Biochemist: The target is a putative metal-dependent hydrolase from Pedobacter.

Target sequence: MHDLESLKYPIGEYNPPKTITENVLKEWIEQLATLPQEIVEITTGLSNTDLEIPYRPDGWTVRQVVHHLADSHINAYTRVHLTLTEDNPTVRPYHEERWAELADGKTEDIQLSIDILNAMHKRLVALLKTLDINAFDRTYFHPGAEKQFTLGYLVGNYAWHGKHHLAHIQLTLK

Starting minibinder sequence: GYSDEEMREFFKEFNKMSKEQLEARLKELQAELERLKGEWAAAKAAGDEARAQAVKEQIFKTMELRAAIRIVLA

In silico complex, binder last:
Amino acid sequence: MHDLESLKYPIGEYNPPKTITENVLKEWIEQLATLPQEIVEITTGLSNTDLEIPYRPDGWTVRQVVHHLADSHINAYTRVHLTLTEDNPTVRPYHEERWAELADGKTEDIQLSIDILNAMHKRLVALLKTLDINAFDRTYFHPGAEKQFTLGYLVGNYAWHGKHHLAHIQLTLK
Amino acid sequence: GYSDEEMREFFKEFNKMSKEQLEARLKELQAELERLKGEWAAAKAAGDEARAQAVKEQIFKTMELRAAIRIVLA
Repeated sequence: MHDLESLKYPIGEYNPPKTITENVLKEWIEQLATLPQEIVEITTGLSNTDLEIPYRPDGWTVRQVVHHLADSHINAYTRVHLTLTEDNPTVRPYHEERWAELADGKTEDIQLSIDILNAMHKRLVALLKTLDINAFDRTYFHPGAEKQFTLGYLVGNYAWHGKHHLAHIQLTLK
Repeated sequence: GYSDEEMREFFKEFNKMSKEQLEARLKELQAELERLKGEWAAAKAAGDEARAQAVKEQIFKTMELRAAIRIVLA
């Protein structure tokens, strides 16, 4: 039986397996590789009216969500590089809600953020595919969560994050 | 949009409906959405902010029902 929580989390919350295996990482990396094209496919044919409608009550418009995906994944890209080059670096949290409310997130063509995602995900995926399995055990510290996380956790979280927003757009607009 | 209580009641209703009934409701909701989008655009072009806001709220409610039915059908 389905309920209101399924509307809020159409693919569930991020719940990584206890042990992050090589096969699970390969799956997540592939999801990151395909995400930009999936965003193109889901947004193709949306009118300006569709882009201006909030997909949640008092929430972001579809335009803001697409820009948010780029914002969030720029931060993920940075965190991956920090985690690979430093020993347990403290990553900088960012105010995603405040970023989404800036003029560019509210008004600019979504193609700008699609272009960012295309180039950035290609480079990120290329890097991730070079890594030995042990690299995914490297950690970073998130001061907002007051918690240490692994690179493997980070990769899974952002694969989920992309699919989460795709599912929301599919559910509410298509 | 609808309150959480209202949405819970809609889910109770939709969970009892057949696949065929749900699919018919989806078609009706999609047609209503297209009509409402046209009304919204017309209200905006006319500078009628009160009407534009009222129609936007109807769009959002209709979208919530469509999403709920899609979840039940999935």

Structural biologist: Every structure and outcome here is a computer prediction, with nothing measured in a lab.

Biochemist: The first mutant is W40→Q, on the binder's second helix. What does the tryptophan touch, and what happens without it?

Structural biologist: It lies against target T49 and E52. With glutamine, predicted binding is reduced, so the starting design remains the current lead. The mutant cannot be placed reliably on the target, which leaves its contacts unknown. Presumably the broad indole ring covers this patch in a way that a smaller, polar amide cannot.

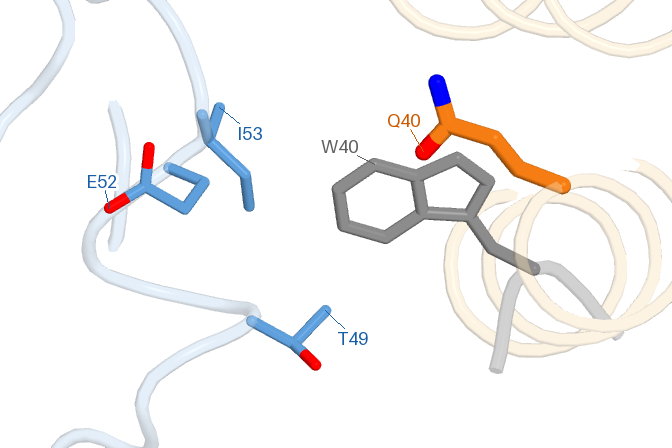
W40→Q, with the old side chain in gray, the new one in orange, and target T49, E52 and I53 in blue. The close-ups each come from a single predicted structure, whose polar contacts are dashed; the text counts only contacts that most of the models share.

Biochemist: What about R66→M, on the third helix?

Structural biologist: The arginine hydrogen bonds to the backbone of target T172. Predicted binding is essentially unchanged, and the replacement is not kept. Methionine only grazes target L171 and T172. Elsewhere, binder R70 gains contact with target L171, while binder D4 loses its salt bridge to target K8. The arginine's hydrogen bond appears dispensable here.

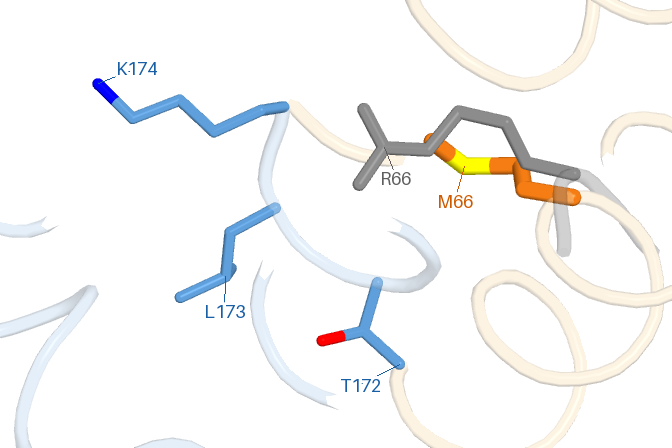
R66→M beside target T172, L173 and K174.

Biochemist: And R66→D at the same position?

Structural biologist: This removes the same bond to target T172. Predicted affinity is lower, and no dependable pose emerges. Since methionine is tolerated, the missing bond is unlikely to be the whole explanation. A short, negatively charged side chain probably sits poorly near the backbone oxygens at the end of the target's last helix.

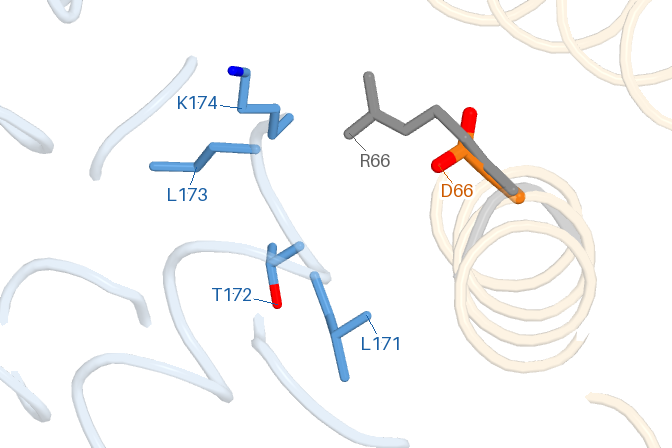
R66→D with target residues L171 through K174.

Biochemist: On the first helix, what does F11→N do?

Structural biologist: The phenylalanine nestles among H2, D3, L4 and L7 at the start of the target chain. Asparagine reduces predicted binding. The resulting arrangement is uncertain, but a small polar group would be a poor substitute for a ring that covers the target's leucines and shields them from water.

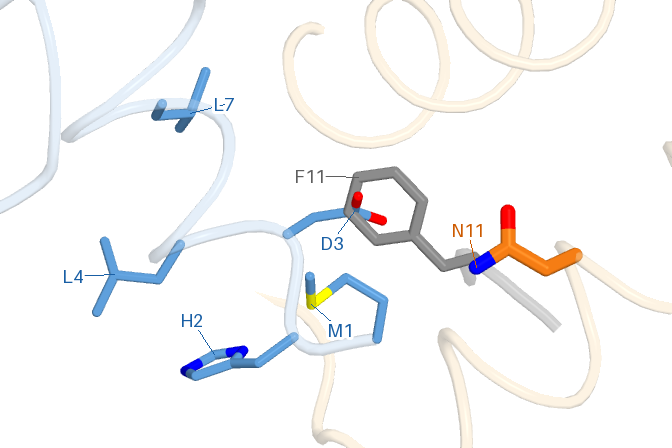
F11→N among target M1, H2, D3, L4 and L7.

Biochemist: How does F11→K compare with the current lead?

Structural biologist: It takes the same ring away from target H2, D3, L4 and L7, and predicted affinity is far lower. There is no trustworthy pose to inspect. Lysine could in principle pair with target D3, but the likely need here is nonpolar surface, and burying a charge beside leucines is costly.

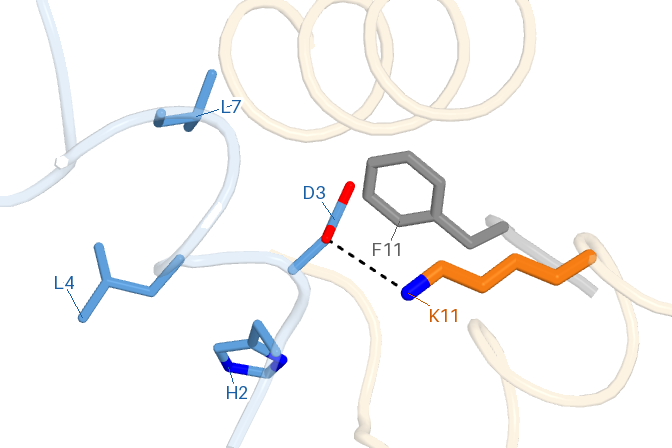
F11→K near target H2, D3, L4 and L7.

Biochemist: Back on the third helix, what comes of R70→Y?

Structural biologist: This arginine hydrogen bonds to the backbone of target L171 and K174 and also rests against K174. Predicted binding is reduced with tyrosine, and the binder's placement becomes unclear. A flexible, positive side chain can plausibly reach backbone oxygens that a rigid ring cannot.

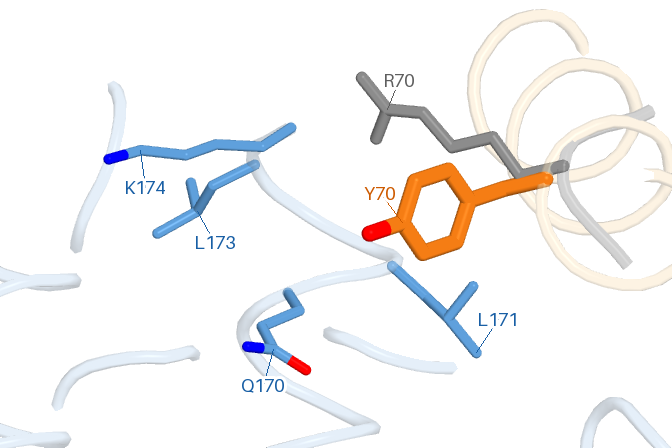
R70→Y next to target Q170, L171, L173 and K174.

Biochemist: What happens with I71→V, one position along?

Structural biologist: The isoleucine touches target H2, S6, L7 and L171, where the two ends of that chain meet. Predicted binding is about the same, so isoleucine stays. Valine keeps those neighbours, and its backbone hydrogen bonds to target H2. A slightly smaller branched side chain seems to fill the site adequately.

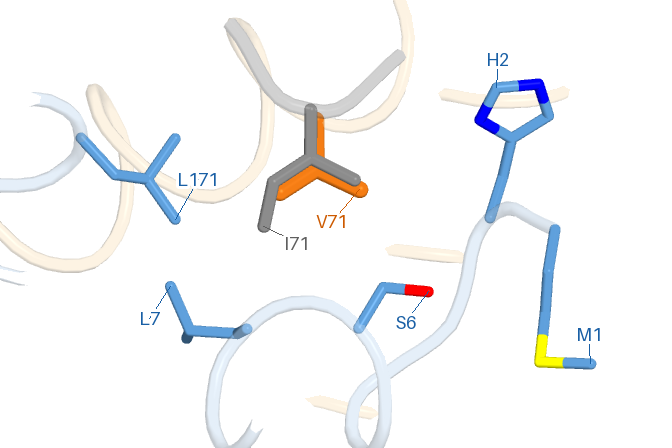
I71→V surrounded by target H2, S6, L7 and L171.

Biochemist: And R8→Y, on the first helix?

Structural biologist: The arginine only brushes target L4. Tyrosine leaves predicted binding effectively unchanged and is not carried forward. It makes just a glancing contact with target M1, which suggests that this position is too peripheral for either side chain to contribute much.

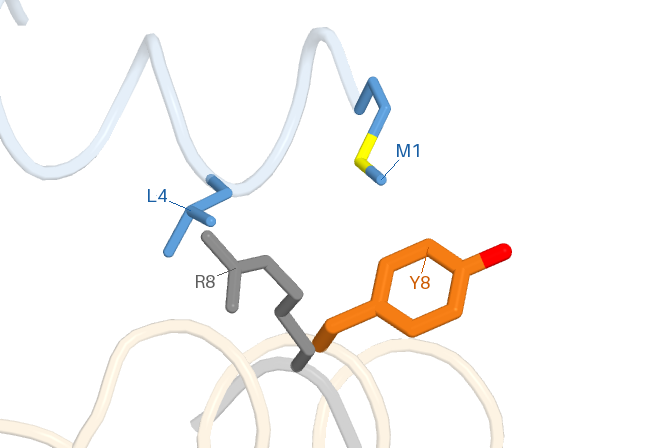
R8→Y with target M1 and L4.

Biochemist: What does K56→L do on the third helix?

Structural biologist: The lysine leans on target P54. Predicted binding is greatly improved, and this mutant becomes the current lead. Leucine itself only skims target I53 and P54, so its direct contacts hardly explain so large a gain. Elsewhere, binder W40 now reaches target I53, binder M63 meets target Y55, and binder R66 hydrogen bonds to the backbone of target K174. Removing a charge beside a nonpolar patch may let the whole binder seat better.

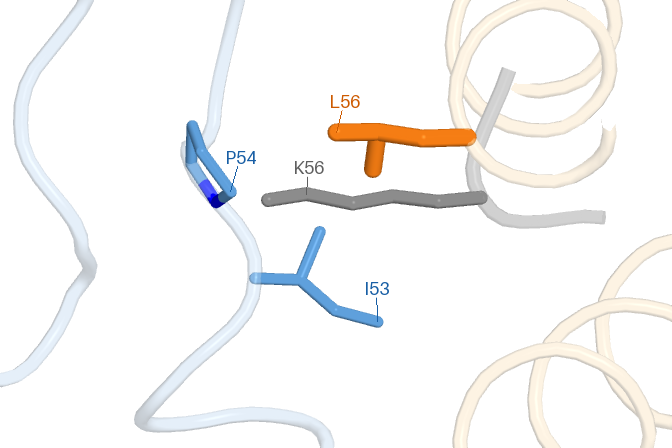
K56→L beside target I53 and P54.

Biochemist: With that leucine in place, what about R70→K?

Structural biologist: In the current lead, the arginine hydrogen bonds to the backbone of target Q170 and L171. Predicted affinity is higher with lysine, making K56→L/R70→K the current lead. Lysine preserves those bonds, adds one to the backbone of target K174, and lies along L171. Its compact positive tip probably fits the oxygens at this helix end better than arginine's broad, flat group.

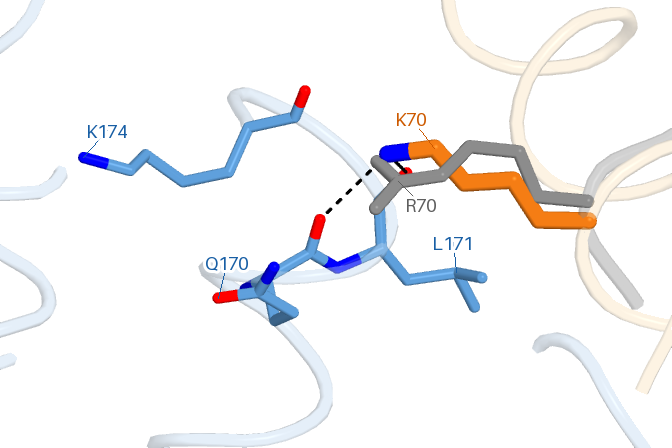
R70→K with target Q170, L171 and K174.

Biochemist: Suppose that position then changes by K70→F.

Structural biologist: That replaces the side chain bonded to the backbone of target Q170, L171 and K174. Predicted binding is sharply reduced. Phenylalanine rests on target K174 but has no way to make those hydrogen bonds. Together with the tyrosine result, this suggests that aromatic bulk cannot stand in for a flexible, positive donor.

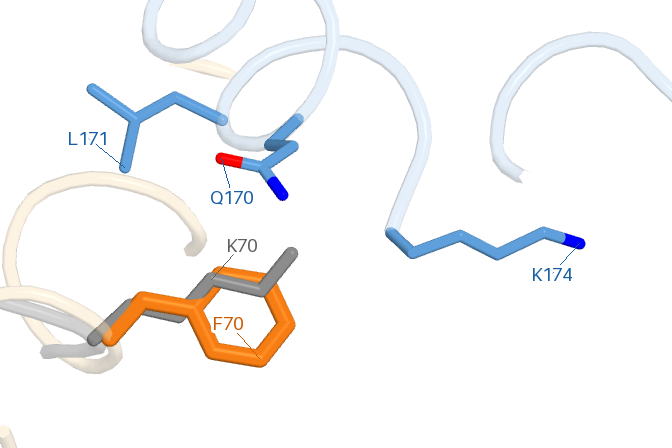
K70→F near target Q170, L171 and K174.

Biochemist: How does M63→Y fare, in the middle of the third helix?

Structural biologist: The methionine sits among target I53, Y55, T172 and L173, bridging a loop and the last helix. The mutant has much lower predicted affinity. Tyrosine still touches target Y55, T172 and L173 but loses I53, and binder K37 loses its contact with that residue too. The stiff ring may be unable to follow a recess that methionine bends into.

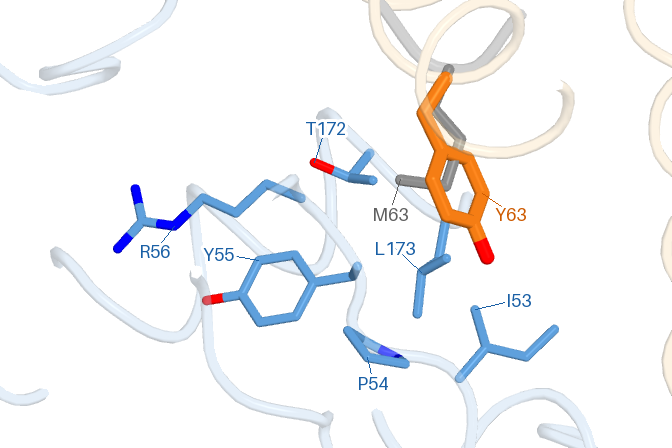
M63→Y amid target I53, Y55, T172 and L173.

Biochemist: A turn earlier on that helix, what about F60→W?

Structural biologist: The phenylalanine covers target P54, R56 and P57. There is no appreciable change in predicted binding, so the current lead keeps phenylalanine. Tryptophan lies against target R56 and P57 and hydrogen bonds to the backbone of P54. Aromatic rings often stack well on prolines, and either ring seems to serve.

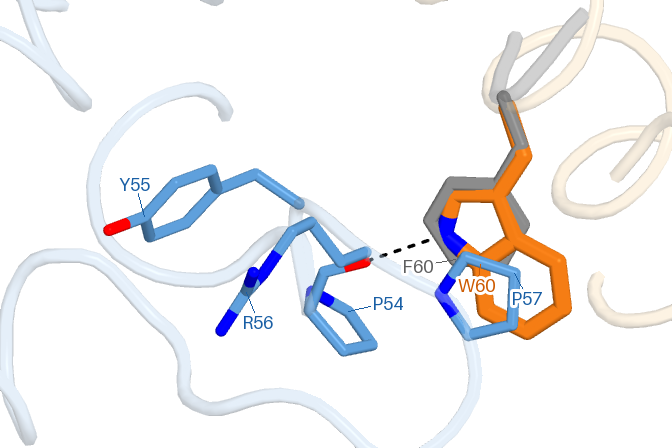
F60→W along target P54, Y55, R56 and P57.

Biochemist: And F60→D, given the target's arginine in that loop?

Structural biologist: Again the starting point is a ring against target P54, R56 and P57. Predicted binding is greatly reduced. Aspartate does form a salt bridge with target R56, but the binder adopts a different pose and this residue no longer touches the prolines. The charge pair apparently cannot repay the loss of nonpolar contact.

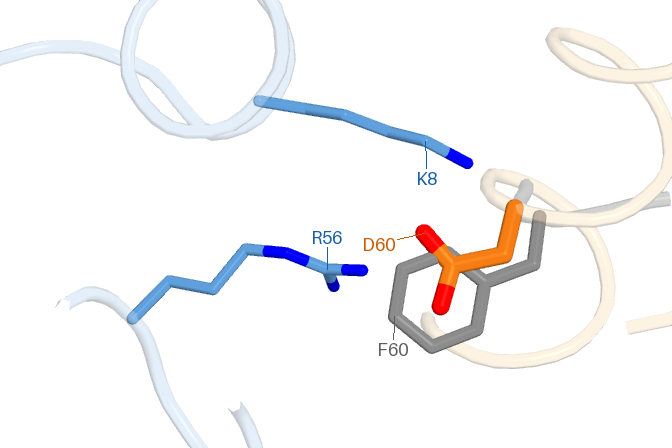
F60→D with target K8 and R56, showing the old binder overlaid on the new pose.

Biochemist: What is the effect of A68→I, also on the third helix?

Structural biologist: The alanine scarcely reaches target L7. Isoleucine improves predicted binding and joins K56→L/R70→K in the current lead. It makes solid contact with target L7, probably filling space that alanine leaves empty. The gain comes despite some losses: binder N15 and K70 give up hydrogen bonds to the backbone of target H2 and L171, respectively, and binder V72 loses contact with target H2.

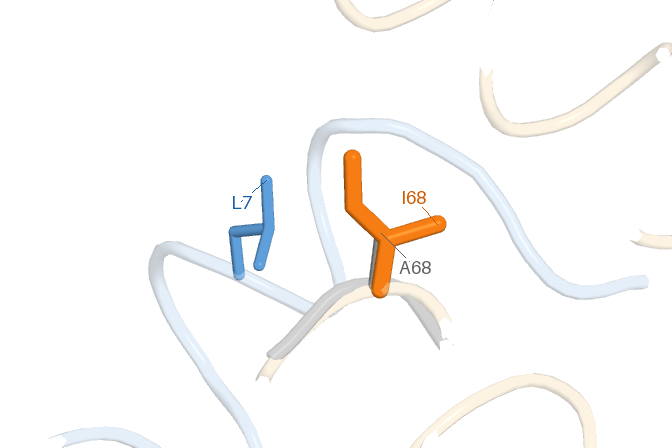
A68→I next to target L7.

Biochemist: With that isoleucine now against target L7, what does F11→K do?

Structural biologist: The phenylalanine still contacts target H2, D3, L4 and L7. Once more, predicted affinity is far lower. Lysine finds no stable partner, and other contacts shift. Binder M7 moves from target L4 to D3, while binder M63 and A67 lose target L173 and L171, respectively. Binder A41 picks up target T49, and binder E64 picks up target L7. The added isoleucine does not seem to make the ring expendable.

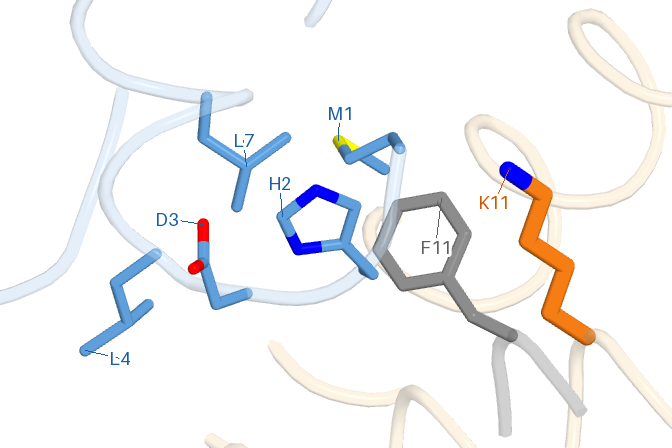
F11→K with target M1, H2, D3, L4 and L7.

Biochemist: What about E64→Q, on the third helix?

Structural biologist: The glutamate has only a faint contact with target P57. Predicted binding is virtually unchanged, and glutamate stays. Glutamine is just as marginal against that proline. Binder R8 gains contact with target L4, and binder N15 recovers its bond to the backbone of target H2, without evident benefit. The charge at this position probably matters little.

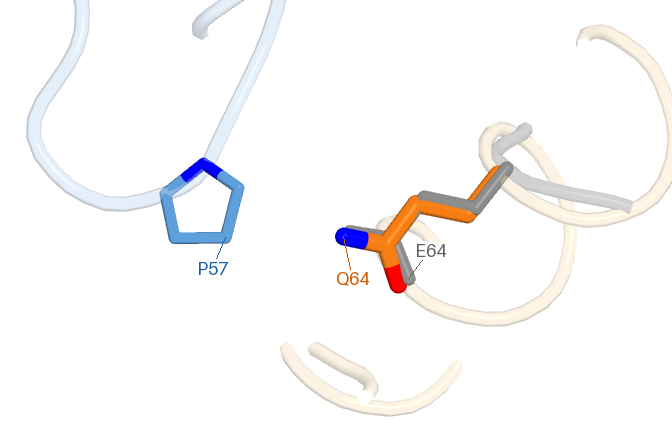
E64→Q beside target P57.

Biochemist: And K70→E?

Structural biologist: In the current lead, the lysine hydrogen bonds to the backbone of target Q170 and rests against L171. Reversing its charge strongly reduces predicted binding. Glutamate hardly meets target L171, and binder M63 loses target L173, although binder R66 gains contact with target K174. A carboxylate cannot donate the lysine's hydrogen bond and is probably repelled by the backbone oxygens there.

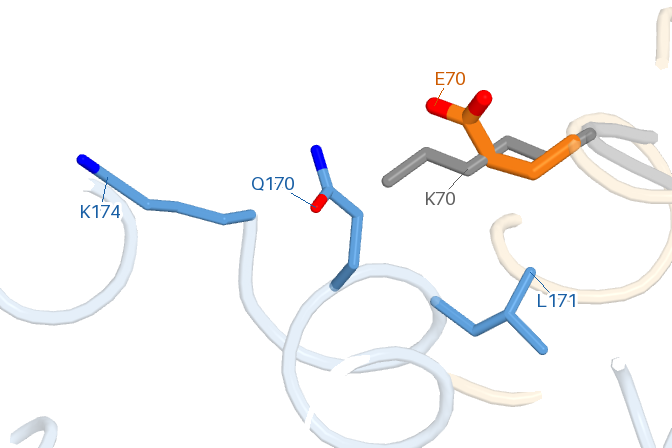
K70→E near target Q170, L171 and K174.

Biochemist: Which design comes out best overall?

Structural biologist: It is K56→L/A68→I/R70→K, with far higher predicted affinity than the start and a confidently modelled interface.

Its sequence is: GYSDEEMREFFKEFNKMSKEQLEARLKELQAELERLKGEWAAAKAAGDEARAQAVLEQIFKTMELRAIIKIVLA

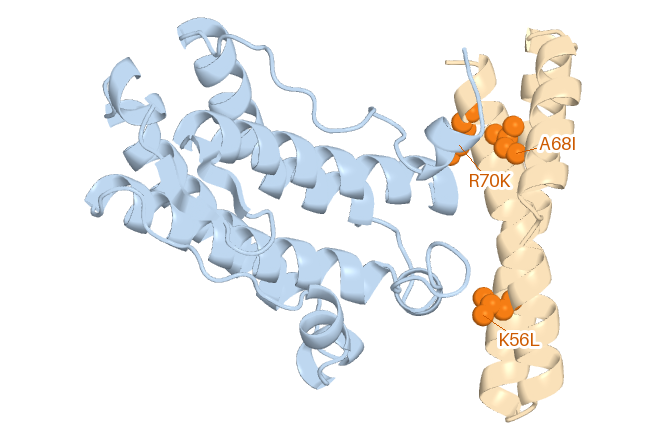
The whole final complex, with the target in pale blue, the binder in pale orange, and the side chains from K56→L/A68→I/R70→K as orange spheres.

Biochemist: So what does this target want from a binder?

Structural biologist: The predictions favor largely nonpolar coverage of three neighbouring regions. At the start of the target chain, around L4 and L7, they favor the binder's aromatic F11, an isoleucine at 68, and isoleucine or valine at 71.

Along target T49 to P57, they favor tryptophan at binder position 40, phenylalanine or tryptophan at 60, and leucine over lysine at 56. The binder's flexible M63 links this stretch to the target's last helix. Binder K37 also forms a salt bridge with target D50, though no mutant tests its value.

At the end of the target chain, Q170 to K174, the preference is for a positive hydrogen bond donor at binder position 70, with lysine ahead of arginine.

On the binder, the predictions argue against acids at 60, 66 and 70, aromatic rings at 70, tyrosine at 63, and trading the rings at 11 and 40 for polar side chains. Positions 8 and 64 tolerate the replacements tried, and 66 accepts methionine.